Shaping a minibinder against a bacterial DUF2017 family protein

The starting design is a helical minibinder of 76 residues, and the model cannot say with confidence how it sits on its target, a bacterial DUF2017 family protein. All structures and binding effects here come from computation, and none has been measured in a laboratory.

Target: MFIAVRRRDNEDFVLEMSPPLFQFLHLLPDRLREVLDSPDFTSRALQRLFPPAYSDPDRETEYRQLIAGDLLAQRMAKIEAFEQILARGEIAELGARIVVPASQFDATLSFLNDLRVVLAEELEIEDEDWEARLQPNDPRADQILMLHLLGSLEQGLLEATGMVDFEIDPDDVSR

Starting binder: MSSESKRIFRLFKRFIRFFKLLKKRAPPDDDTKVYIRKINKIVKESKDSRDFEVMDLAMSLVISFLLYIFEKKRKR

Predicted starting complex, target first:
């Protein structure tokens, strides 16, 4: 099983996964920190993470001065929460297990989604059919796999809540 | 075939596709070649048997290879 997600009676989420996938998750906090600190991604990635509130430039500048620290602090808090979830993880020779408390579910999804948004901007992905256009020699293969792993993790979490139901996917029949 | 089995098989095919792409980004050293040979053997075994436990192992090895590539990039 690539990843198994189930919900406890107390509504916490139990994630069971392979040890390499667990190790992969440990790369994610620093990846998002690099984006939040990087000037090269500020104009596009930050605009996607922090969209403008006003069309008037003077009001937008004033608004950003008032709340910029708070918005950044909120993003950093999500990163730290995810790190603590991983730190309490249990690893064995055949598998790893983490528990996402019910109170941290929304923050965990938001963290994963922030990373997916950033990766999609770096890959310049603009539509849902991008996989069909992949070339055999794509130099971005590692970033693309990373995006798939994040999507699979988010899908598993959403299925465990009952918010989505994917018993059969007829759209993948041709593959 | 169950819906879970179809999902696992689709995921396995995606991992094999990405492994082929990752091999082309791999450094051309002997340690990396040994790593690739080990994964190739398990991938072939997964395709022949269609055993879900072997498919899970193959996918885990592809993730391990991704991590190995990341470590090589950071240490240069």
């Amino acid at each position: 099983m690539f990843i198994a997600v189930r919900r406890r009676d107390n509504e916490d989420f139990v994630l069971e996964m392979s040890p390499p996938l667990f190790q992969f998750l440990h790369l994610l906090p620093d990846r998002l920190r690099e984006v939040l600190d990087s000037p090269d991604f500020t104009s596009r990635a930050l605009q996607r993470l922090f969209p403008p509130a006003y069309s008037d430039p003077d009001r937008e500048t004033e608004y950003r001065q008032l709340i910029a620290g708070d918005l950044l602090a909120q993003r950093m808090a999500k990163i730290e929460a995810f790190e603590q979830i991983l730190a309490r993880g249990e690893i064995a020779e055949l598998g790893a297990r983490i528990v996402v408390p019910a109170s941290q579910f929304d923050a965990t999804l938001s963290f994963l989604n922030d990373l997916r948004v950033v990766l999609a901007e770096e890959l310049e992905i603009e539509d849902e059919d991008w996989e069909a256009r992949l070339q055999p020699n794509d130099p971005r293969a590692d970033q693309i796999l990373m995006l798939h792993l994040l999507g699979s993790l988010e899908q598993g979490l959403l299925e465990a809540t009952g918010m989505v139901d994917f018993e059969i996917d007829p759209d993948d029949v041709s593959r | 075939m169950s819906s879970e089995s179809k999902r696992i098989f689709r995921l396995f095919k995606r991992f094999i596709r990405f492994f082929k792409l990752l091999k082309k980004r791999a450094p051309p050293d002997d340690d990396t070649k040994v790593y690739i040979r080990k994964i190739n053997k398990i991938v072939k075994e997964s395709k022949d048997s269609r055993d879900f436990e072997v498919m899970d192992l193959a996918m885990s090895l592809v993730i391990s290879f991704l991590l190995y590539i990341f470590e090589k990039k950071r240490k240069r």

Every change is to the binder. Each mutant is built on the running best, initially the starting design, and compared with it.

1. Problem: F15, in the binder's first helix, has no reliably known partners. Is F15S worth making? Solution: Probably not; binding is predicted to fall. The mutant has no settled position either, so contacts cannot explain the loss. The starting design remains the running best.

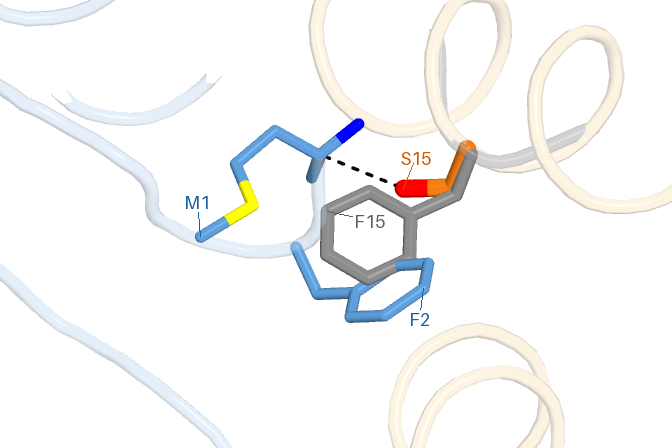
F15S near target M1 and F2, with the old binder laid onto the new pose; close-ups show old side chains in gray, new ones in orange and target residues in blue. These views use one predicted model apiece and draw its polar contacts as dashes; some don't hold up in repeat predictions, and the text doesn't count them.

2. Problem: R14 and K24 in the first helix and F70 in the third likewise have no established contacts. R14E/K24H/F70M: keep or toss? Solution: Keep; predicted binding improves, and this becomes the running best. The binder now docks, with E14 grazing target H148, H24 resting on target P136 and N137, and M70 on target M146. Flexible methionine may suit that greasy neighbor, but no single change can be credited.

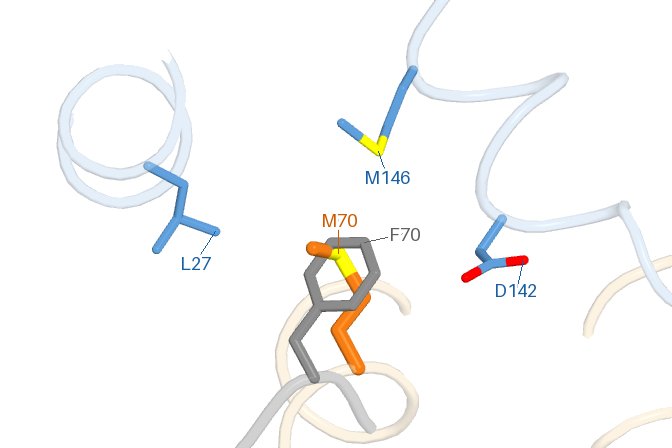
F70M with target L27, D142 and M146.

3. Problem: L67, in the third helix, packs against target P20, Q23 and F24. What would you expect L67Y to do to binding? Solution: Probably weaken it greatly. The model no longer finds a reliable placement, and leucine stays. Tyrosine's long, polar-tipped ring may not fit this largely nonpolar patch.

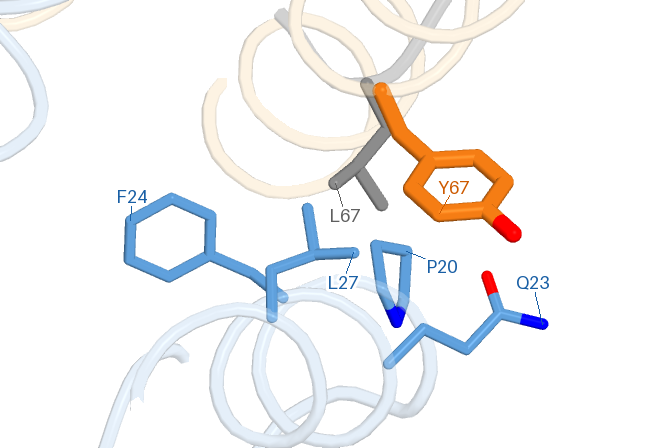
L67Y with target P20, Q23, F24 and L27.

4. Problem: In the first helix, E14 brushes target H148, F15 contacts target F2 and L149, and F18 lies against target I144, L145 and H148. Can I order E14F/F15W/F18K without losing binding? Solution: No, predicted binding drops sharply, and the mutant is discarded. Its docking is uncertain. Tryptophan may crowd the interface, or lysine may bring a charge onto a hydrophobic surface; the effects cannot be separated.

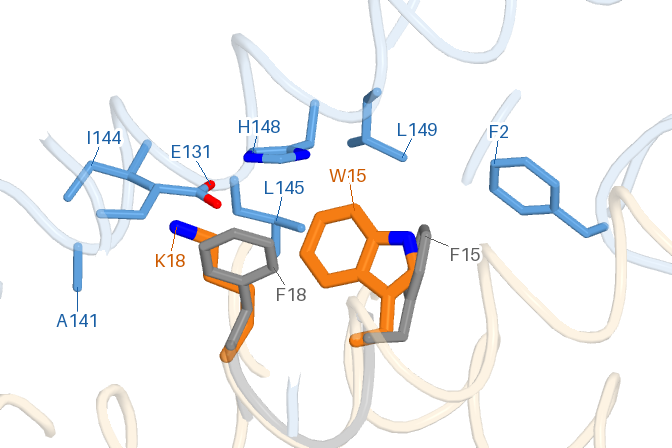
F18K and F15W, laid onto the earlier design's pose, with target F2, E131, A141, I144, L145, H148 and L149.

5. Problem: The binder's L21, in the first helix, touches target P136. If L21M were made, would binding suffer? Solution: No, it is predicted to improve, giving a new running best. M21 packs on target A141, and its longer, unbranched chain may settle more easily there. The gain comes even though binder R17 loses its salt bridge to target E131.

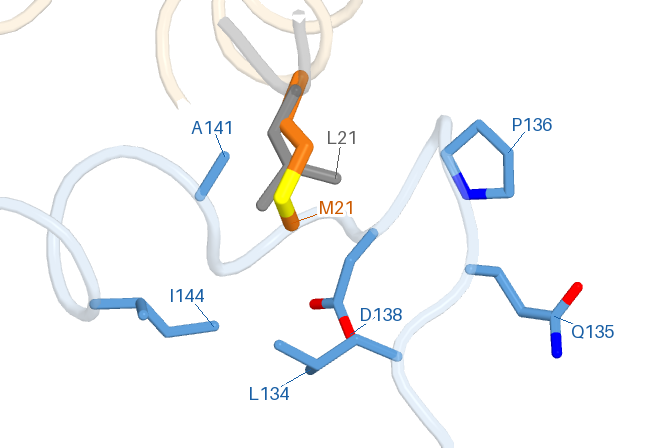
L21M with target L134, Q135, P136, D138, A141 and I144.

6. Problem: The binder's E14 makes only glancing contact with target H148. Is E14K a good or bad idea for binding? Solution: Bad idea on this design; computed affinity falls steeply, and E14 stays. The charge reversal leaves the binder without a dependable pose, which so light a contact does not explain.

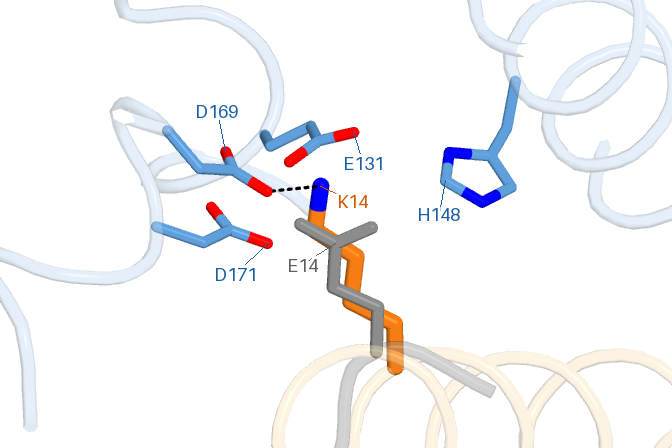
E14K with target E131, H148, D169 and D171.

7. Problem: Along the first helix, R7 forms a salt bridge with target E159, E14 skims target H148, and F18 covers target I144, L145 and H148. Is R7Q/E14D/F18Y worth it? Solution: Probably not; a large loss of binding is predicted, and the running best stands. No clear docking emerges. Glutamine cannot keep the charge pair and tyrosine adds a hydroxyl near nonpolar residues, though any of the changes could be responsible.

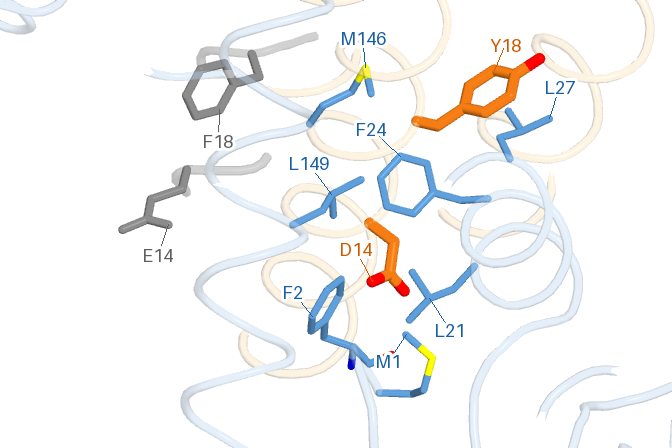
F18Y and E14D, laid onto the earlier design's pose, with target M1, F2, L21, F24, L27, M146 and L149.

8. Problem: L66, in the third helix, sits against target D142 and L145. L66F: keep or toss? Solution: Toss; modelled binding becomes much worse, and the binder's placement turns uncertain. Both side chains are hydrophobic, so the likely trouble is the bulk and rigidity of the ring.

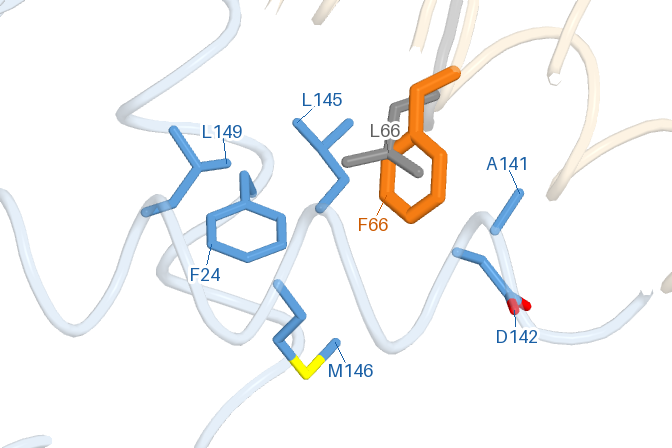
L66F with target F24, A141, D142, L145, M146 and L149.

9. Problem: S3, near the binder's start, has no lasting target contact, E14 grazes target H148, and I63 in the third helix meets target F2, P20, L21 and L149. What should S3K/E14K/I63V do to binding? Solution: Probably strengthen it, and this becomes the running best. K3 also has no regular partner, K14 packs on target H148, and the smaller V63 gives up only target L21. Since E14K alone fared badly, its effect seems to depend on the accompanying changes, for reasons the contacts leave open.

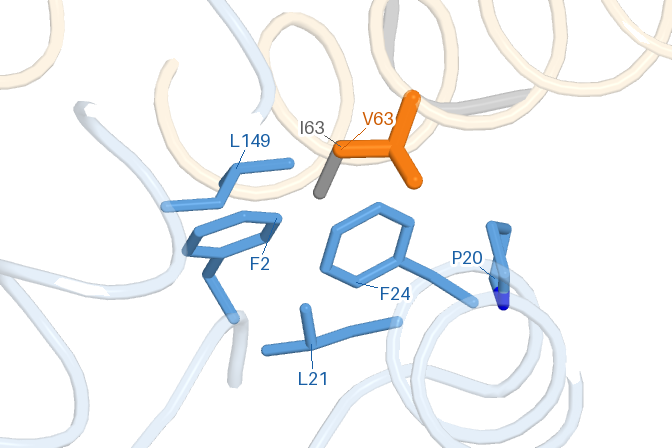
I63V with target F2, P20, L21, F24 and L149.

10. Problem: The binder's R10 pairs with target D169, F15 packs on target F2, L145 and L149, and V63 on target F2, P20 and L149. Can I safely order R10H/F15D/V63G? Solution: No, binding is expected to drop heavily, so none is kept. The pose becomes unreliable. Each change is a plausible cause: histidine is mostly uncharged, aspartate brings charge to a greasy patch, and glycine removes packing and can loosen a helix.

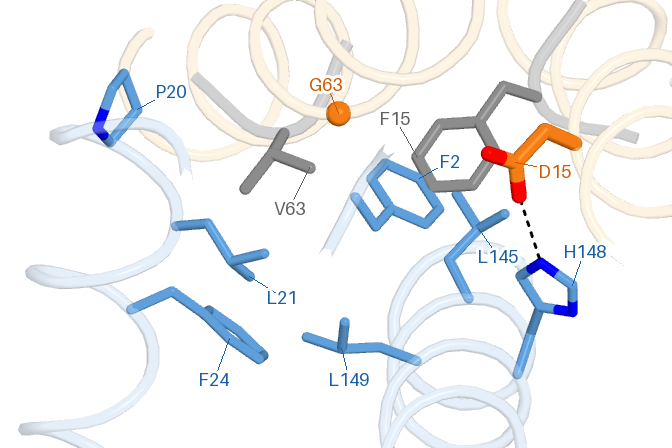
F15D and V63G with target F2, P20, L21, F24, L145, H148 and L149.

11. Problem: The binder's F18 lies on target I144, L145 and H148, and M21 on target A141. Would binding suffer with F18M/M21K? Solution: Yes, severely, by prediction, and the running best is unchanged. The binder docks differently: M18 meets target Q155, L158, E159 and F166, while K21 touches target D165 and hydrogen-bonds to its backbone. The shift suggests that the old pair helps anchor the earlier pose.

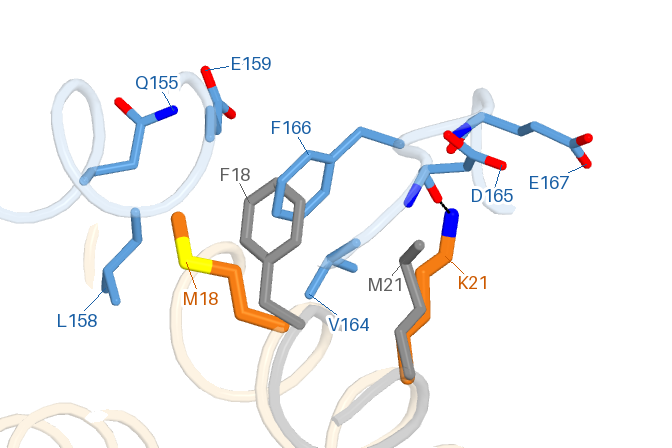
F18M and M21K, with the old binder laid onto the new pose, beside target Q155, L158, E159, V164, D165, F166 and E167.

12. Problem: F12, in the first helix, has no consistent target partner, while L66 now contacts target F24, D142 and L145. F12A/L66F: good idea or bad? Solution: Bad idea; predicted affinity plunges, and both changes are dropped. Again no trustworthy pose appears. This agrees with L66F alone, so the effect of F12A remains unknown.

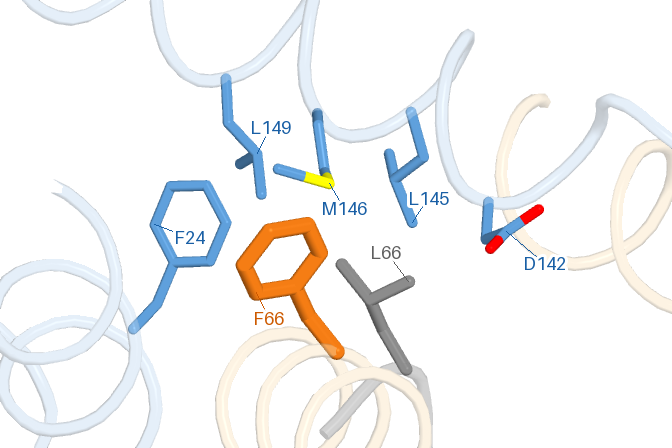
L66F, laid onto the earlier design's pose, with target F24, D142, L145, M146 and L149.

13. Problem: The binder's R7 bridges to target E159, and F15 rests on target F2, L145 and L149. Is R7V/F15Y worth trying? Solution: Probably not; binding is predicted to fall, and the running best holds. Y15 keeps the same partners, but V7 has no stable contact. Binder L11 also leaves target F2, while binder R17 gains a hydrogen bond to the backbone of target L134. The lost salt bridge is a plausible cost, as is the added hydroxyl.

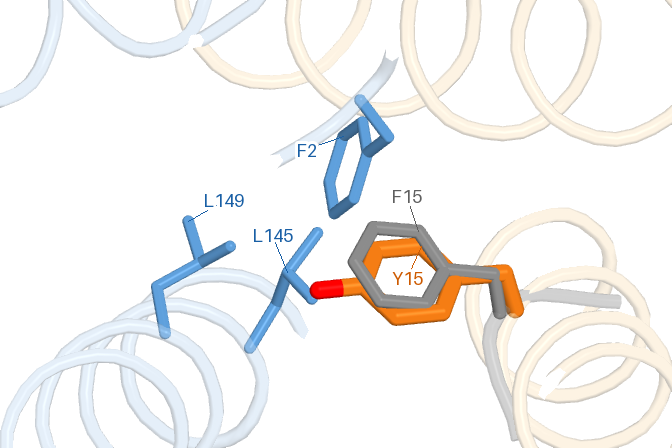
F15Y with target F2, L145 and L149.

14. Problem: R25, in the first helix, packs on target P139, hydrogen-bonds to its backbone and forms a salt bridge with target D142; M70 contacts target L27 and M146. R25N/M70I: keep or toss? Solution: Keep; computed binding improves, making this the running best. N25 still touches target P139 and bonds to the backbone of target D138. I70 only brushes target L27, D142 and M146, and binder F15 loses target L145. A short polar side chain may suit the loop, but the thinner contacts do not readily explain the gain.

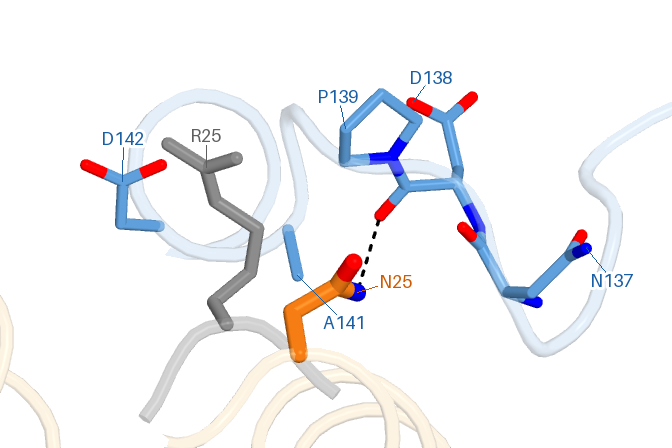
R25N with target N137, D138, P139, A141 and D142.

15. Problem: The binder's F15 now packs on target F2, H148 and L149. What would you expect from F15L? Solution: Probably stronger binding, and the change is kept. L15 contacts target F2, L145 and L149. Nearby, binder R7 gains packing on target Q155 and G156, and binder R10 a salt bridge to target E167. Leucine stays hydrophobic while taking less room, which may let the helix seat more closely.

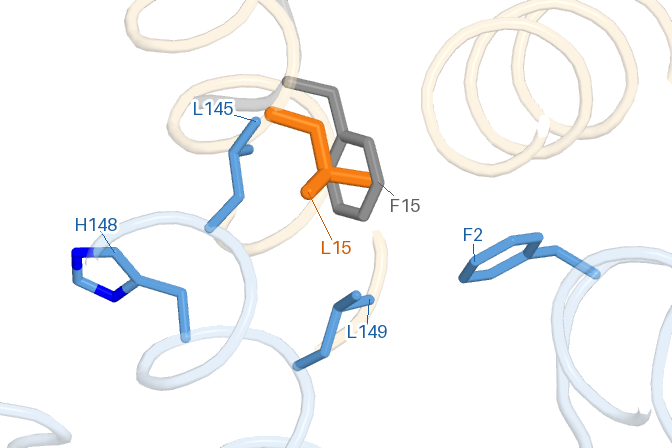
F15L with target F2, L145, H148 and L149.

This last mutant is the best overall, with a confidently modelled interface and far better predicted binding than the start. It carries S3K/R14K/F15L/L21M/K24H/R25N/I63V/F70I.

Final binder: MSKESKRIFRLFKKLIRFFKMLKHNAPPDDDTKVYIRKINKIVKESKDSRDFEVMDLAMSLVVSFLLYIIEKKRKR

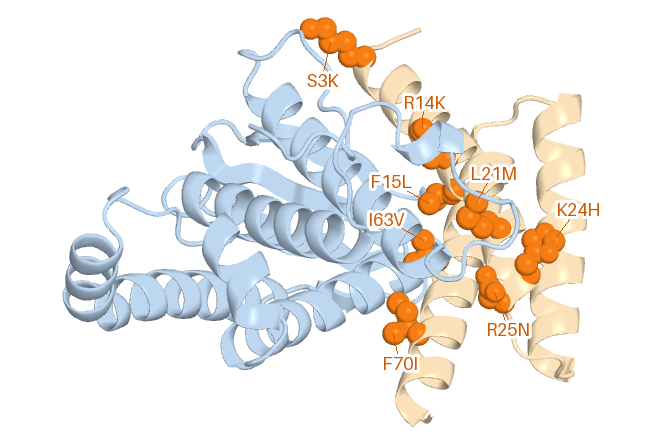
The final complex, with the target pale blue, the binder pale orange and side chains that differ from the start as orange spheres.

For this target, the predictions favor a hydrophobic center supplied by the binder's first and third helices. Binder L11, L15, F18 and M21 cover target F2 and the stretch from A141 to S152, while binder V63, L66 and L67 meet target P20, F24, L145 and L149. Single changes support leucine at binder positions 15, 66 and 67 and methionine at 21. The case for phenylalanine at 18 rests on combined changes.

Around the edge, the predictions favor positive side chains facing the target's acids: binder R7 with target E159, R10 with E167, K14 and R17 with E131, and K73 with D142. Lysine at 14 is favored only in combination. Binder H24 and N25 offer polar side chains to the target loop from P136 to P139. The predictions argue against aromatic rings at binder positions 66 and 67 and, less directly, against charges in the hydrophobic center or giving up the arginine at 7.